Q: What chemical problem does this site on the Stenotrophomonas toxin CcdB pose for an antibody? It mixes greasy side chains, positively charged ones and exposed backbone. The structures and outcomes discussed here are all computed, and experiments might not agree with them. Residues are numbered sequentially along each chain.

Target sequence: MAQYDVFKNPGRNPAIPYVVDVQSPSLDGYHRRMVVPLVLRAALQDIHHPTLNPLFVIERKQCVLHPLEMVSVPASKLGEPLHSLSAHANTLMDAIDMLISQT

Starting antibody, heavy and light chains: VH: EVKLVESGGGLVKPGGSLKLSCAASGFTLEDYSTSWVRQTADKRLEWVASISIEDIPVYSGSVKGRFTISRDIARNILYLQMSSLRSEDTAMYYCARADPDSLKLDYWGQGTLVTVSA VL: DVVVTQTPLSLPVSLGDQASISCRSSQSLLIAKGYNLLEWYLQKPGQSPKLLIYKASERDSGVPDRFSGSGSGTDFTLKISRVEAEDLGVYYCFQNLYYPLTFGGGTKLEIK

A model of the two together, with the target as the first chain:
Amino acid sequence: MAQYDVFKNPGRNPAIPYVVDVQSPSLDGYHRRMVVPLVLRAALQDIHHPTLNPLFVIERKQCVLHPLEMVSVPASKLGEPLHSLSAHANTLMDAIDMLISQT
Amino acid sequence: EVKLVESGGGLVKPGGSLKLSCAASGFTLEDYSTSWVRQTADKRLEWVASISIEDIPVYSGSVKGRFTISRDIARNILYLQMSSLRSEDTAMYYCARADPDSLKLDYWGQGTLVTVSA
Amino acid sequence: DVVVTQTPLSLPVSLGDQASISCRSSQSLLIAKGYNLLEWYLQKPGQSPKLLIYKASERDSGVPDRFSGSGSGTDFTLKISRVEAEDLGVYYCFQNLYYPLTFGGGTKLEIK
């Protein structure tokens, strides 16, 4: 399954341990996934908008969602999911909506 | 048994420097975020600095640029290097451990007193 | 900065009374996992602070059940159902969500 799955960050930035898949299931046939970084809280000390940057604790790491750095990655780079944030789907979508839809 | 013991406090003149130590036992600093919290004579508590499991420091605005939090994993010691000390820095300094899941400050040391006086 | 405001500043009681302490945060402390990053600490005379309550309502190990925490978002309450002599000291709330991390001003629980 893809939407809301959490993966280790395939990139090299140590401040970004994870990414979360936000791509609609209707787009599961594509070879790319739209992901949002989960950034270490200590690395984003000055950014803490409560709706845009919700906090999650993942594998004992304090992480904040960073939708402004949303990126497309090849699906083949994501490996196995660690778990899912589907129980928090509304929180994730509210952050995306704040970025894109809300004025 | 989890234990934290601060040391290195004392009397220092304004503009001076002092290095505090917090010796940890019963756990490894590598696995926990740790913090310095200070208490002034009026009993107010102020968070001073934290260092994450990933070795990323965070400072309060009042000490940023003057204090440096660091740790020696091999010796299991947390440090606070204080410089450009002011009278407002006079306080009892505690170290505390943060639980990685709940973030609660579950263990505190006994404190070490720093007095900044002309 | 997130300000946490504690009331009252002093709370004189008789032993056996119920005591209630309020903590108000300038920002919501509720996180997506459904709990609040708000903690309560007690500092007895001559001692370091000791954790009582975390996640706004969870008692730390060894804390008597006469202590209860409640509230969510911005408004939080610590209650002591029957005050005992060992409960005397200064109570602090603490928000641990936003940097800088901030404590309330303290509430001194004392015998009237």
């Amino acid at each position: 399954m893809a939407q809301y799955d959490v993966f280790k960050n395939p990139g090299r930035n140590p401040a970004i341990p994870y990414v979360v898949d936000v791509q609609s299931p209707s787009l599961d046939g594509y070879h790319r996934r739209m992901v949002v970084p989960l950034v270490l809280r200590a690395a984003l000390q000055d950014i803490h908008h409560p709706t845009l940057n919700p906090l999650f604790v993942i594998e004992r790491k304090q992480c904040v969602l960073h939708p402004l750095e949303m990126v497309s990655v090849p699906a083949s780079k994501l490996g196995e999911p660690l778990h899912s944030l589907s129980a928090h789907a509304n929180t994730l979508m509210d952050a995306i909506d704040m970025l894109i839809s809300q004025t | 048994e989890v234990k934290l013991v601060e040391s290195g406090g004392g009397l220092v003149k304004p503009g001076g420097s002092l290095k505090l130590s917090c010796a940890a036992s019963g756990f490894t600093l590598e696995d926990y975020s740790t913090s310095w919290v200070r208490q002034t004579a009026d009993k107010r508590l102020e968070w001073v600095a934290s260092i994450s499991i990933e070795d990323i420091p965070v400072y309060s605005g009042s000490v940023k640029g003057r204090f440096t939090i660091s740790r020696d994993i091999a010796r299991n010691i947390l440090y606070l290097q204080m410089s450009s000390l002011r009278s407002e820095d006079t306080a009892m300094y505690y170290c505390a451990r943060a639980d990685p899941d709940s973030l609660k400050l579950d263990y505190w040391g006994q404190g070490t007193l720093v007095t900044v006086s002309a | 900065d997130v300000v946490v405001t504690q009331t009252p500043l002093s709370l004189p009681v008789s032993l056996g009374d119920q005591a209630s302490i309020s903590c108000r945060s300038s920002q919501s402390l509720l996180i997506a996992k459904g709990y609040n990053l708000l903690e309560w600490y007690l500092q007895k005379p001559g001692q370091s602070p000791k954790l009582l309550i975390y996640k706004a309502s969870e008692r730390d190990s060894g804390v008597p059940d006469r202590f209860s925490g409640s509230g969510s978002g911005t408004d939080f309450t610590l209650k002591i159902s029957r005050v005992e002599a060992e409960d005397l000291g200064v109570y602090y709330c603490f928000q641990n969500l936003y940097y800088p991390l901030t404590f309330g001003g303290g509430t001194k629980l004392e015998i009237k």

A: The binder has to satisfy several demands at once. The target offers nonpolar surface at L40, A42, L55, F56 and V57, positive charge at R41, R60 and K61, and backbone groups that want hydrogen-bond partners. In the starting model, heavy-chain CDR2 lies over L40, A42 and Q45, while light-chain CDR1 and CDR3 cover L55, F56 and R41. Every round combines at least two substitutions, so credit and blame are usually shared.

Q: The first round pairs heavy-chain E54Y with light-chain L97M. E54, in CDR2, rests on target L40. L97, in CDR3, contacts L55 and makes a backbone hydrogen bond to R41. How does the pair fare?

A: It is strongly disfavored by the calculation, and the working design stays as it was. The model finds no dependable placement for the variant, so there are no new contacts to read and nothing to show which substitution does the harm.

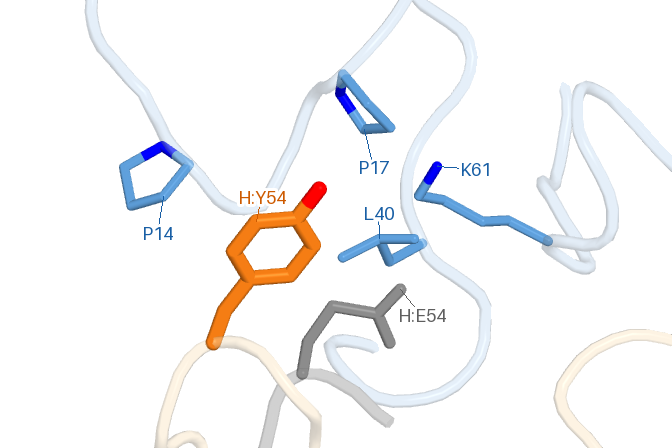
Heavy-chain E54Y, old side chain gray and new one orange, with target residues P14, P17, L40 and K61 in blue. Throughout, dashed lines are the polar contacts of just the one model drawn; some don't hold up in repeat predictions, and the text doesn't count them.

Q: What about light-chain A32V with Y99Q? A32, in CDR1, touches F56 and T91 and makes a backbone hydrogen bond to H88. Y99, in CDR3, lies against R41.

A: The calculation strongly disfavors this pair too, so neither is carried forward. Again no reliable arrangement emerges. One plausible factor is that glutamine lacks the aromatic ring that tyrosine sets beside R41, though A32V may share the blame.

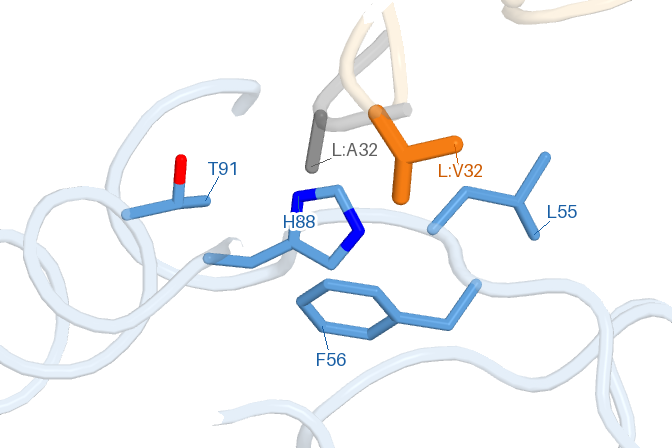
Light-chain A32V, with target residues L55, F56, H88 and T91.

Q: The next round makes light-chain L97K and Y98N, both in CDR3. L97 has the contacts already described, and Y98 sits against target H48.

A: Strongly disfavored by the calculation, this round leaves the working design unchanged. The model can't place the variant with confidence. Lysine probably suits this spot poorly, since it brings a charge to where leucine met the nonpolar L55.

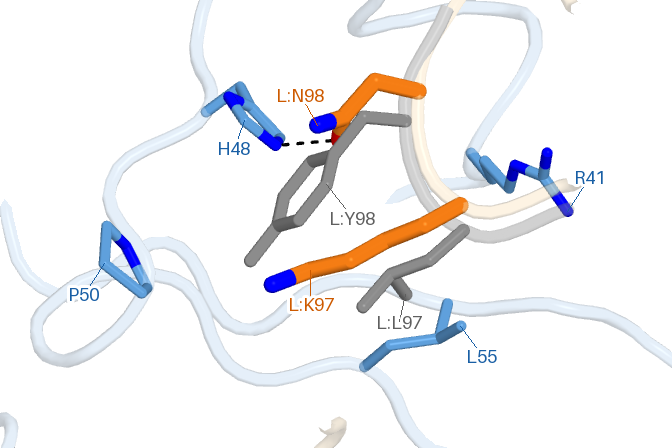
Light-chain L97K and Y98N, with target residues R41, H48, P50 and L55.

Q: Now light-chain N96Y and Y99D. N96 makes a backbone hydrogen bond to R41, and Y99 packs against the same arginine. Could an aspartate there do as well?

A: Not in this combination, which is strongly disfavored by the calculation and dropped. No trustworthy pose results. Aspartate has the opposite charge to R41 but lacks tyrosine's broad ring, which may matter more. The much larger side chain at 96 could also be at fault.

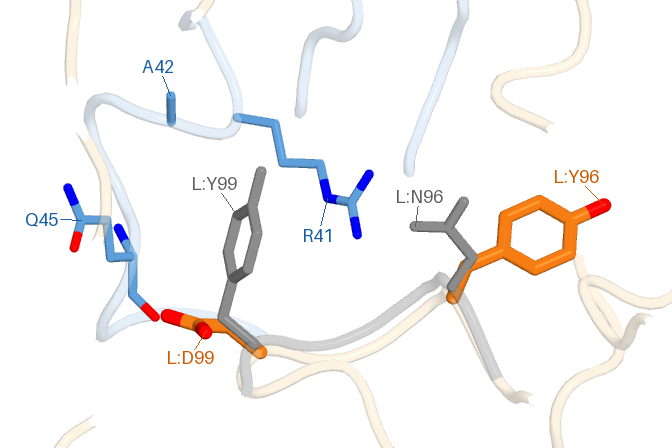
Light-chain Y99D and N96Y, laid onto the earlier design's pose, with target residues R41, A42 and Q45.

Q: Heavy-chain E54R comes with light-chain A32K. E54 rests on L40, while A32 touches F56 and T91 and bonds to H88 through its backbone.

A: The calculation strongly disfavors the pair, and the working design stands. The interface is not confidently modelled. A likely contributor is A32K, which puts a long, charged chain where a small nonpolar one met F56.

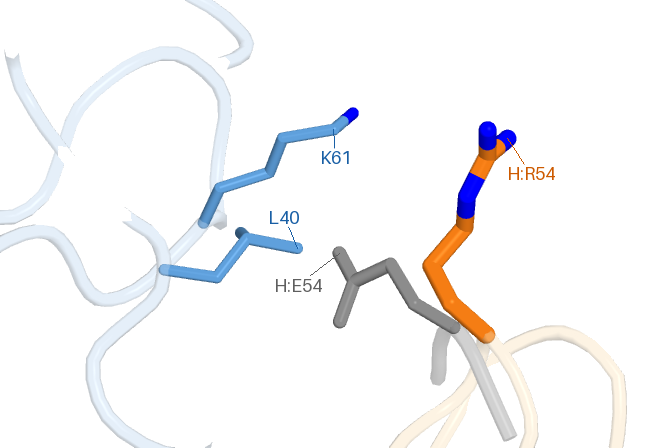
Heavy-chain E54R, laid onto the earlier design's pose, with target residues L40 and K61.

Q: Next are heavy-chain P57N and light-chain L97T. P57, in CDR2, makes a backbone hydrogen bond to Q45. L97 bonds to R41 through its backbone and packs on L55.

A: This round is disfavored by the calculation, plainly but less severely, and it isn't adopted. N57 and T97 both keep their backbone hydrogen bonds, but T97 loses the contact with L55, probably because threonine is smaller and more polar. A new salt bridge between heavy-chain D101 and R60 evidently doesn't make up the difference.

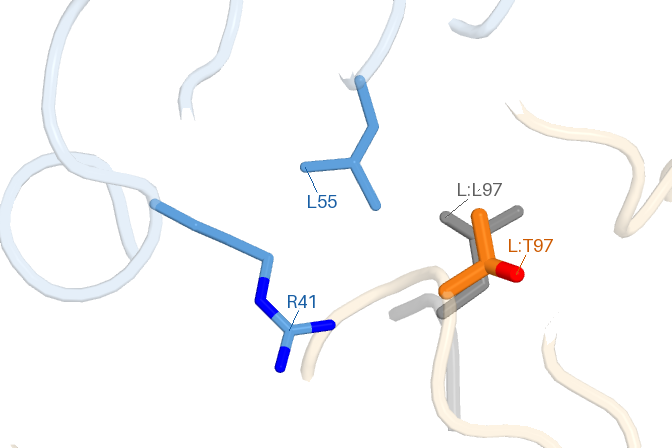
Light-chain L97T, with target residues R41 and L55.

Q: Heavy-chain P100G and light-chain K33N are tried together. P100, in CDR3, packs on R60. K33, in CDR1, only grazes V57 and H88.

A: The pair is strongly favored by the calculation, so both substitutions enter the working design. G100 has no steady contact with the target. N33 packs on V57, and its side chain hydrogen-bonds to that residue's backbone. A short polar side chain plausibly suits this spot better than a long charged one, though P100G may also contribute.

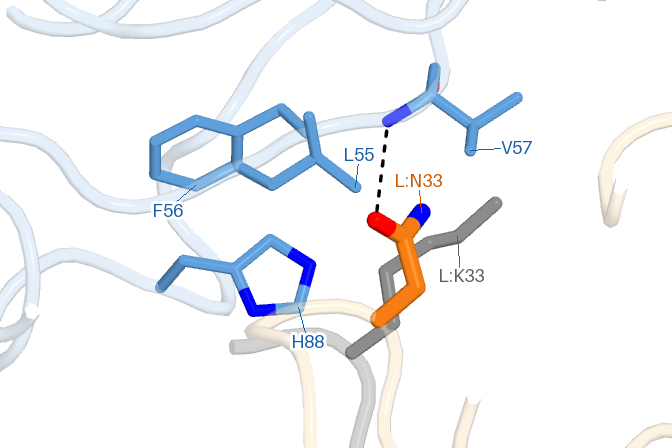
Light-chain K33N, with target residues L55, F56, V57 and H88.

Q: From that design, the next round makes heavy-chain V58Q and light-chain L97Y. V58, in CDR2, packs on A42 and Q45. L97 still has its L55 contact and its backbone bond to R41.

A: Together they are favored by the calculation, and both are carried forward. The Q58 side chain hydrogen-bonds to the backbone of A42 and L44. Y97 keeps the backbone bond to R41 and touches I47 as well as L55, as might be expected of a larger aromatic side chain. The round doesn't separate the two effects.

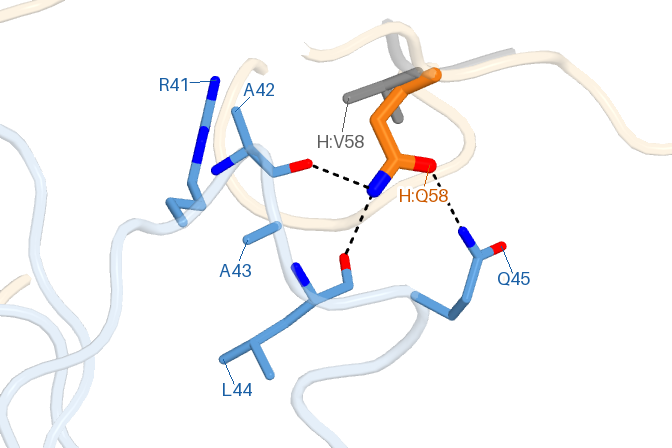
Heavy-chain V58Q, with target residues R41, A42, A43, L44 and Q45.

Q: Three substitutions come next: heavy-chain S102D, and light-chain N33T and Y35D. S102 lightly touches Q62. N33 packs on F56 and V57 and bonds to the V57 backbone, while Y35 just reaches V57.

A: The trio is strongly disfavored by the calculation, and the working design keeps S102, N33 and Y35. T33 still meets F56 but loses its hydrogen bond to V57, and D35 has no steady contact. A charged aspartate is probably a poor neighbor for nonpolar V57. Heavy-chain D101 also loses its contacts with V57 and Q62.

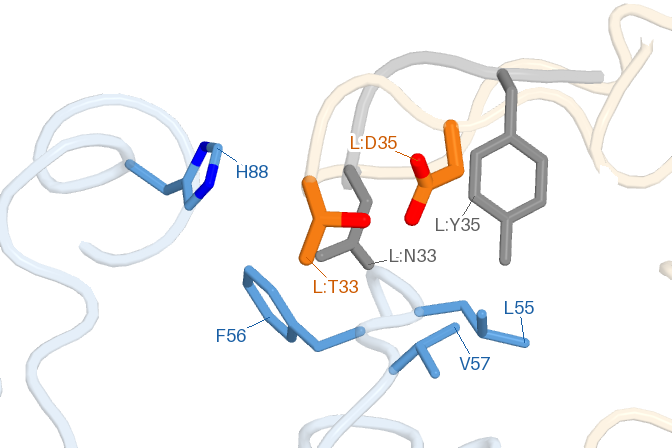
Light-chain N33T and Y35D, with target residues L55, F56, V57 and H88.

Q: Heavy-chain Q58V, a return to the starting residue, is paired with light-chain N33E. Q58 bonds to the backbone of A42 and L44, and N33 has the contacts just described.

A: The calculation treats this pair as neutral, and the working design keeps Q58 and N33. V58 packs on A42 and Q45 again, trading hydrogen bonds for nonpolar contact. E33 still bonds to the V57 backbone through its side chain, which may be why it is tolerated. A gain at one position could also be hiding a loss at the other.

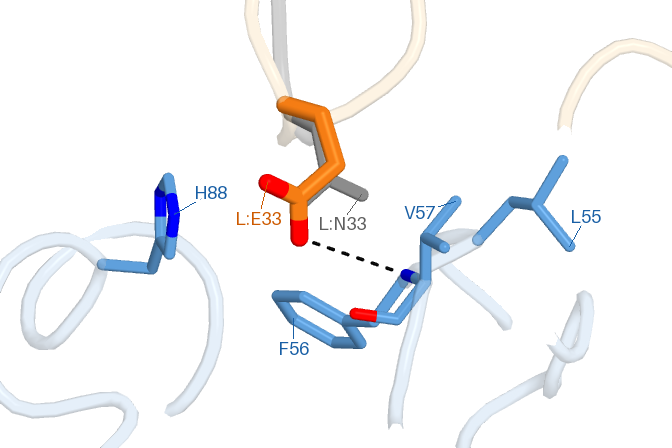
Light-chain N33E, with target residues L55, F56, V57 and H88.

Q: Now heavy-chain T28S and D101T with light-chain Y35F. T28 has no steady target contact. D101 packs on V57 and makes a backbone hydrogen bond to Q62, and Y35 just reaches V57.

A: This combination is favored by the calculation, and all three substitutions join the working design. S28 still touches nothing steadily. T101 keeps both earlier contacts and adds R60, while F35 now packs on V57. Losing tyrosine's polar hydroxyl plausibly suits that nonpolar neighbor, but D101T could be equally responsible.

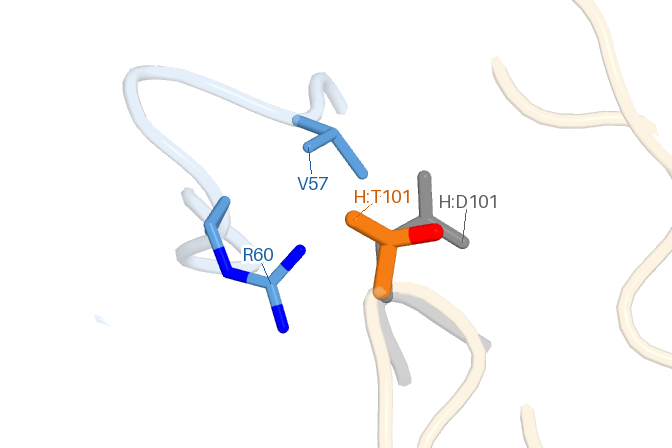
Heavy-chain D101T, with target residues V57 and R60.

Q: Light-chain F35L and L37I follow, both in CDR1. F35 packs on V57, and L37 lightly touches R41, L55 and Q62.

A: They are strongly disfavored by the calculation and left out. Neither L35 nor I37 holds a steady contact, and heavy-chain T101 loses V57 and R60. Leucine is smaller than phenylalanine and has no ring, which may explain the lost contact at 35. New contacts elsewhere, including heavy-chain E54 with K61, don't rescue the prediction.

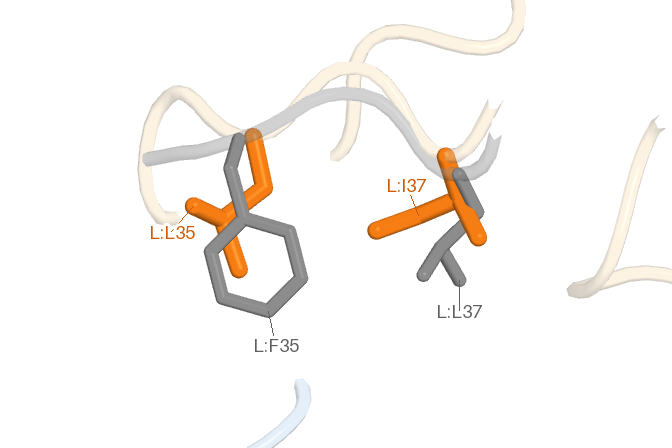
Light-chain L37I and F35L, with the old binder laid onto the new pose and no target residue close enough to be drawn.

Q: In light-chain CDR3, what do Y97L and Y98H do? Y97 packs on I47 and L55 and bonds to R41 through its backbone, while Y98 packs on I47.

A: The calculation strongly disfavors them, so both tyrosines stay. L97 keeps only the backbone bond to R41, and H98 barely meets R41. The likely cost is the loss of tyrosine's larger surface against I47 and L55, though the round can't assign it to one position.

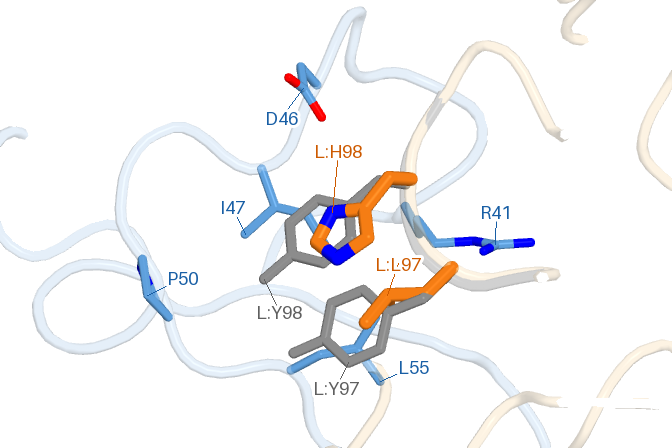
Light-chain Y97L and Y98H, with target residues R41, D46, I47, P50 and L55.

Q: Another CDR3 pair is light-chain Y97R and Y99N. Y97 has the contacts just given, and Y99 packs on R41 and A42.

A: This one is strongly disfavored by the calculation as well, and the working design holds. R97 keeps L55 and the backbone bond but loses I47. N99 makes only slight contact with R41, Q45 and H48, plausibly because asparagine is small and has no ring.

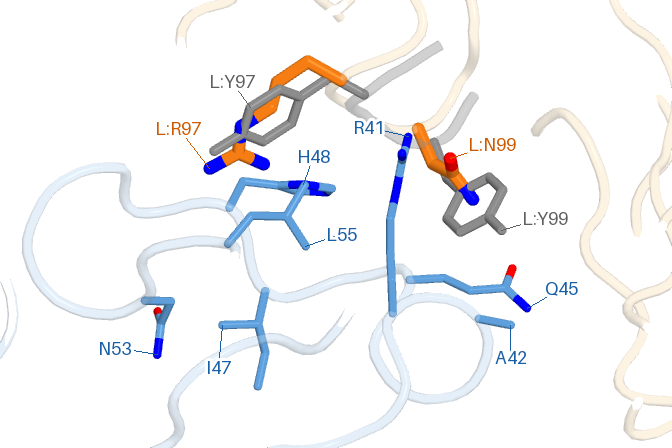
Light-chain Y99N and Y97R, with target residues R41, A42, Q45, I47, H48, N53 and L55.

Q: What of heavy-chain S52D with light-chain L101G? S52, in CDR2, lightly touches A42, and L101, in CDR3, lightly touches R41.

A: Even at these lightly used positions, the pair is strongly disfavored by the calculation and rejected. The model offers no reliable pose. An aspartate beside nonpolar A42 is one possible problem, but the loss of the leucine side chain is another.

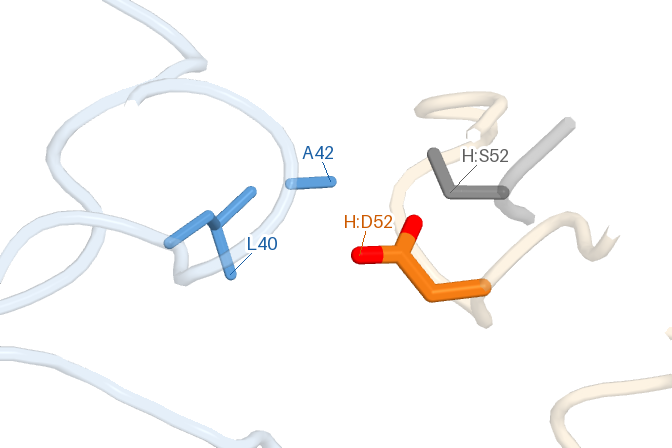
Heavy-chain S52D, with target residues L40 and A42.

Q: Light-chain N33L is tried with Y99G. N33 now packs on F56 and H88 and bonds to the V57 backbone, and Y99 packs on R41 and A42.

A: The result is strongly disfavored by the calculation, and neither is kept. No dependable interface forms. Leucine's side chain cannot make the hydrogen bond that N33 gives V57, and glycine has no side chain to set against R41, so either loss could matter.

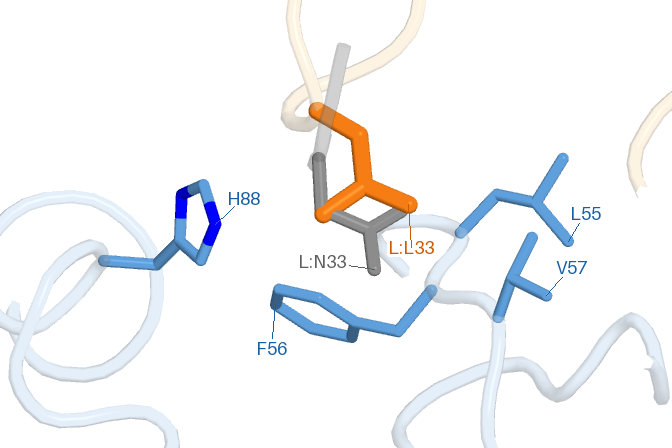
Light-chain N33L, with target residues L55, F56, V57 and H88.

Q: Which design stands at the end, and how does it compare with the start?

A: The best design is the one carrying heavy-chain T28S, V58Q, P100G and D101T with light-chain K33N, Y35F and L97Y. It is strongly favored by the calculation over the starting antibody, and its interface is modelled with confidence.

Final antibody, heavy and light chains: VH: EVKLVESGGGLVKPGGSLKLSCAASGFSLEDYSTSWVRQTADKRLEWVASISIEDIPQYSGSVKGRFTISRDIARNILYLQMSSLRSEDTAMYYCARADGTSLKLDYWGQGTLVTVSA VL: DVVVTQTPLSLPVSLGDQASISCRSSQSLLIANGFNLLEWYLQKPGQSPKLLIYKASERDSGVPDRFSGSGSGTDFTLKISRVEAEDLGVYYCFQNYYYPLTFGGGTKLEIK

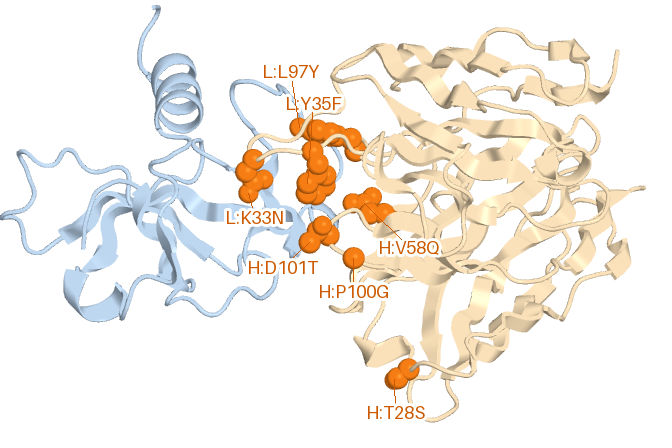
The whole final complex, target pale blue and binder pale orange, with the side chains that differ from the start as orange spheres.

Q: What, then, does this target want from a binder?

A: The predictions favor aromatic side chains in light-chain CDR3. Y97 covers I47 and L55, Y98 meets I47, and Y99 lies on R41 and A42. At 99, glutamine, aspartate, asparagine and glycine all appear in strongly disfavored rounds, though always with a partner. At 97, methionine, lysine, threonine and arginine fare no better, and a return to leucine also appears in a losing pair.

In light-chain CDR1, the predictions favor a small A32 and an N33 whose side chain can bond to the V57 backbone. Glutamate at 33 seems tolerable, while threonine and leucine belong to losing rounds. Position 35 looks best filled by phenylalanine against V57, with aspartate and leucine both in losing combinations.

On the heavy chain, E54 and I56 cover L40 and A42, and T101 reaches V57 and R60. Neither tyrosine nor arginine at 54 appears in a successful round. Position 58 seems flexible, since glutamine bonds to the target backbone and valine packs on A42 and Q45.

What to avoid is charge set against the nonpolar patch, and small or polar replacements for the CDR3 tyrosines. Because substitutions always came together, these are leanings for each position, not isolated effects.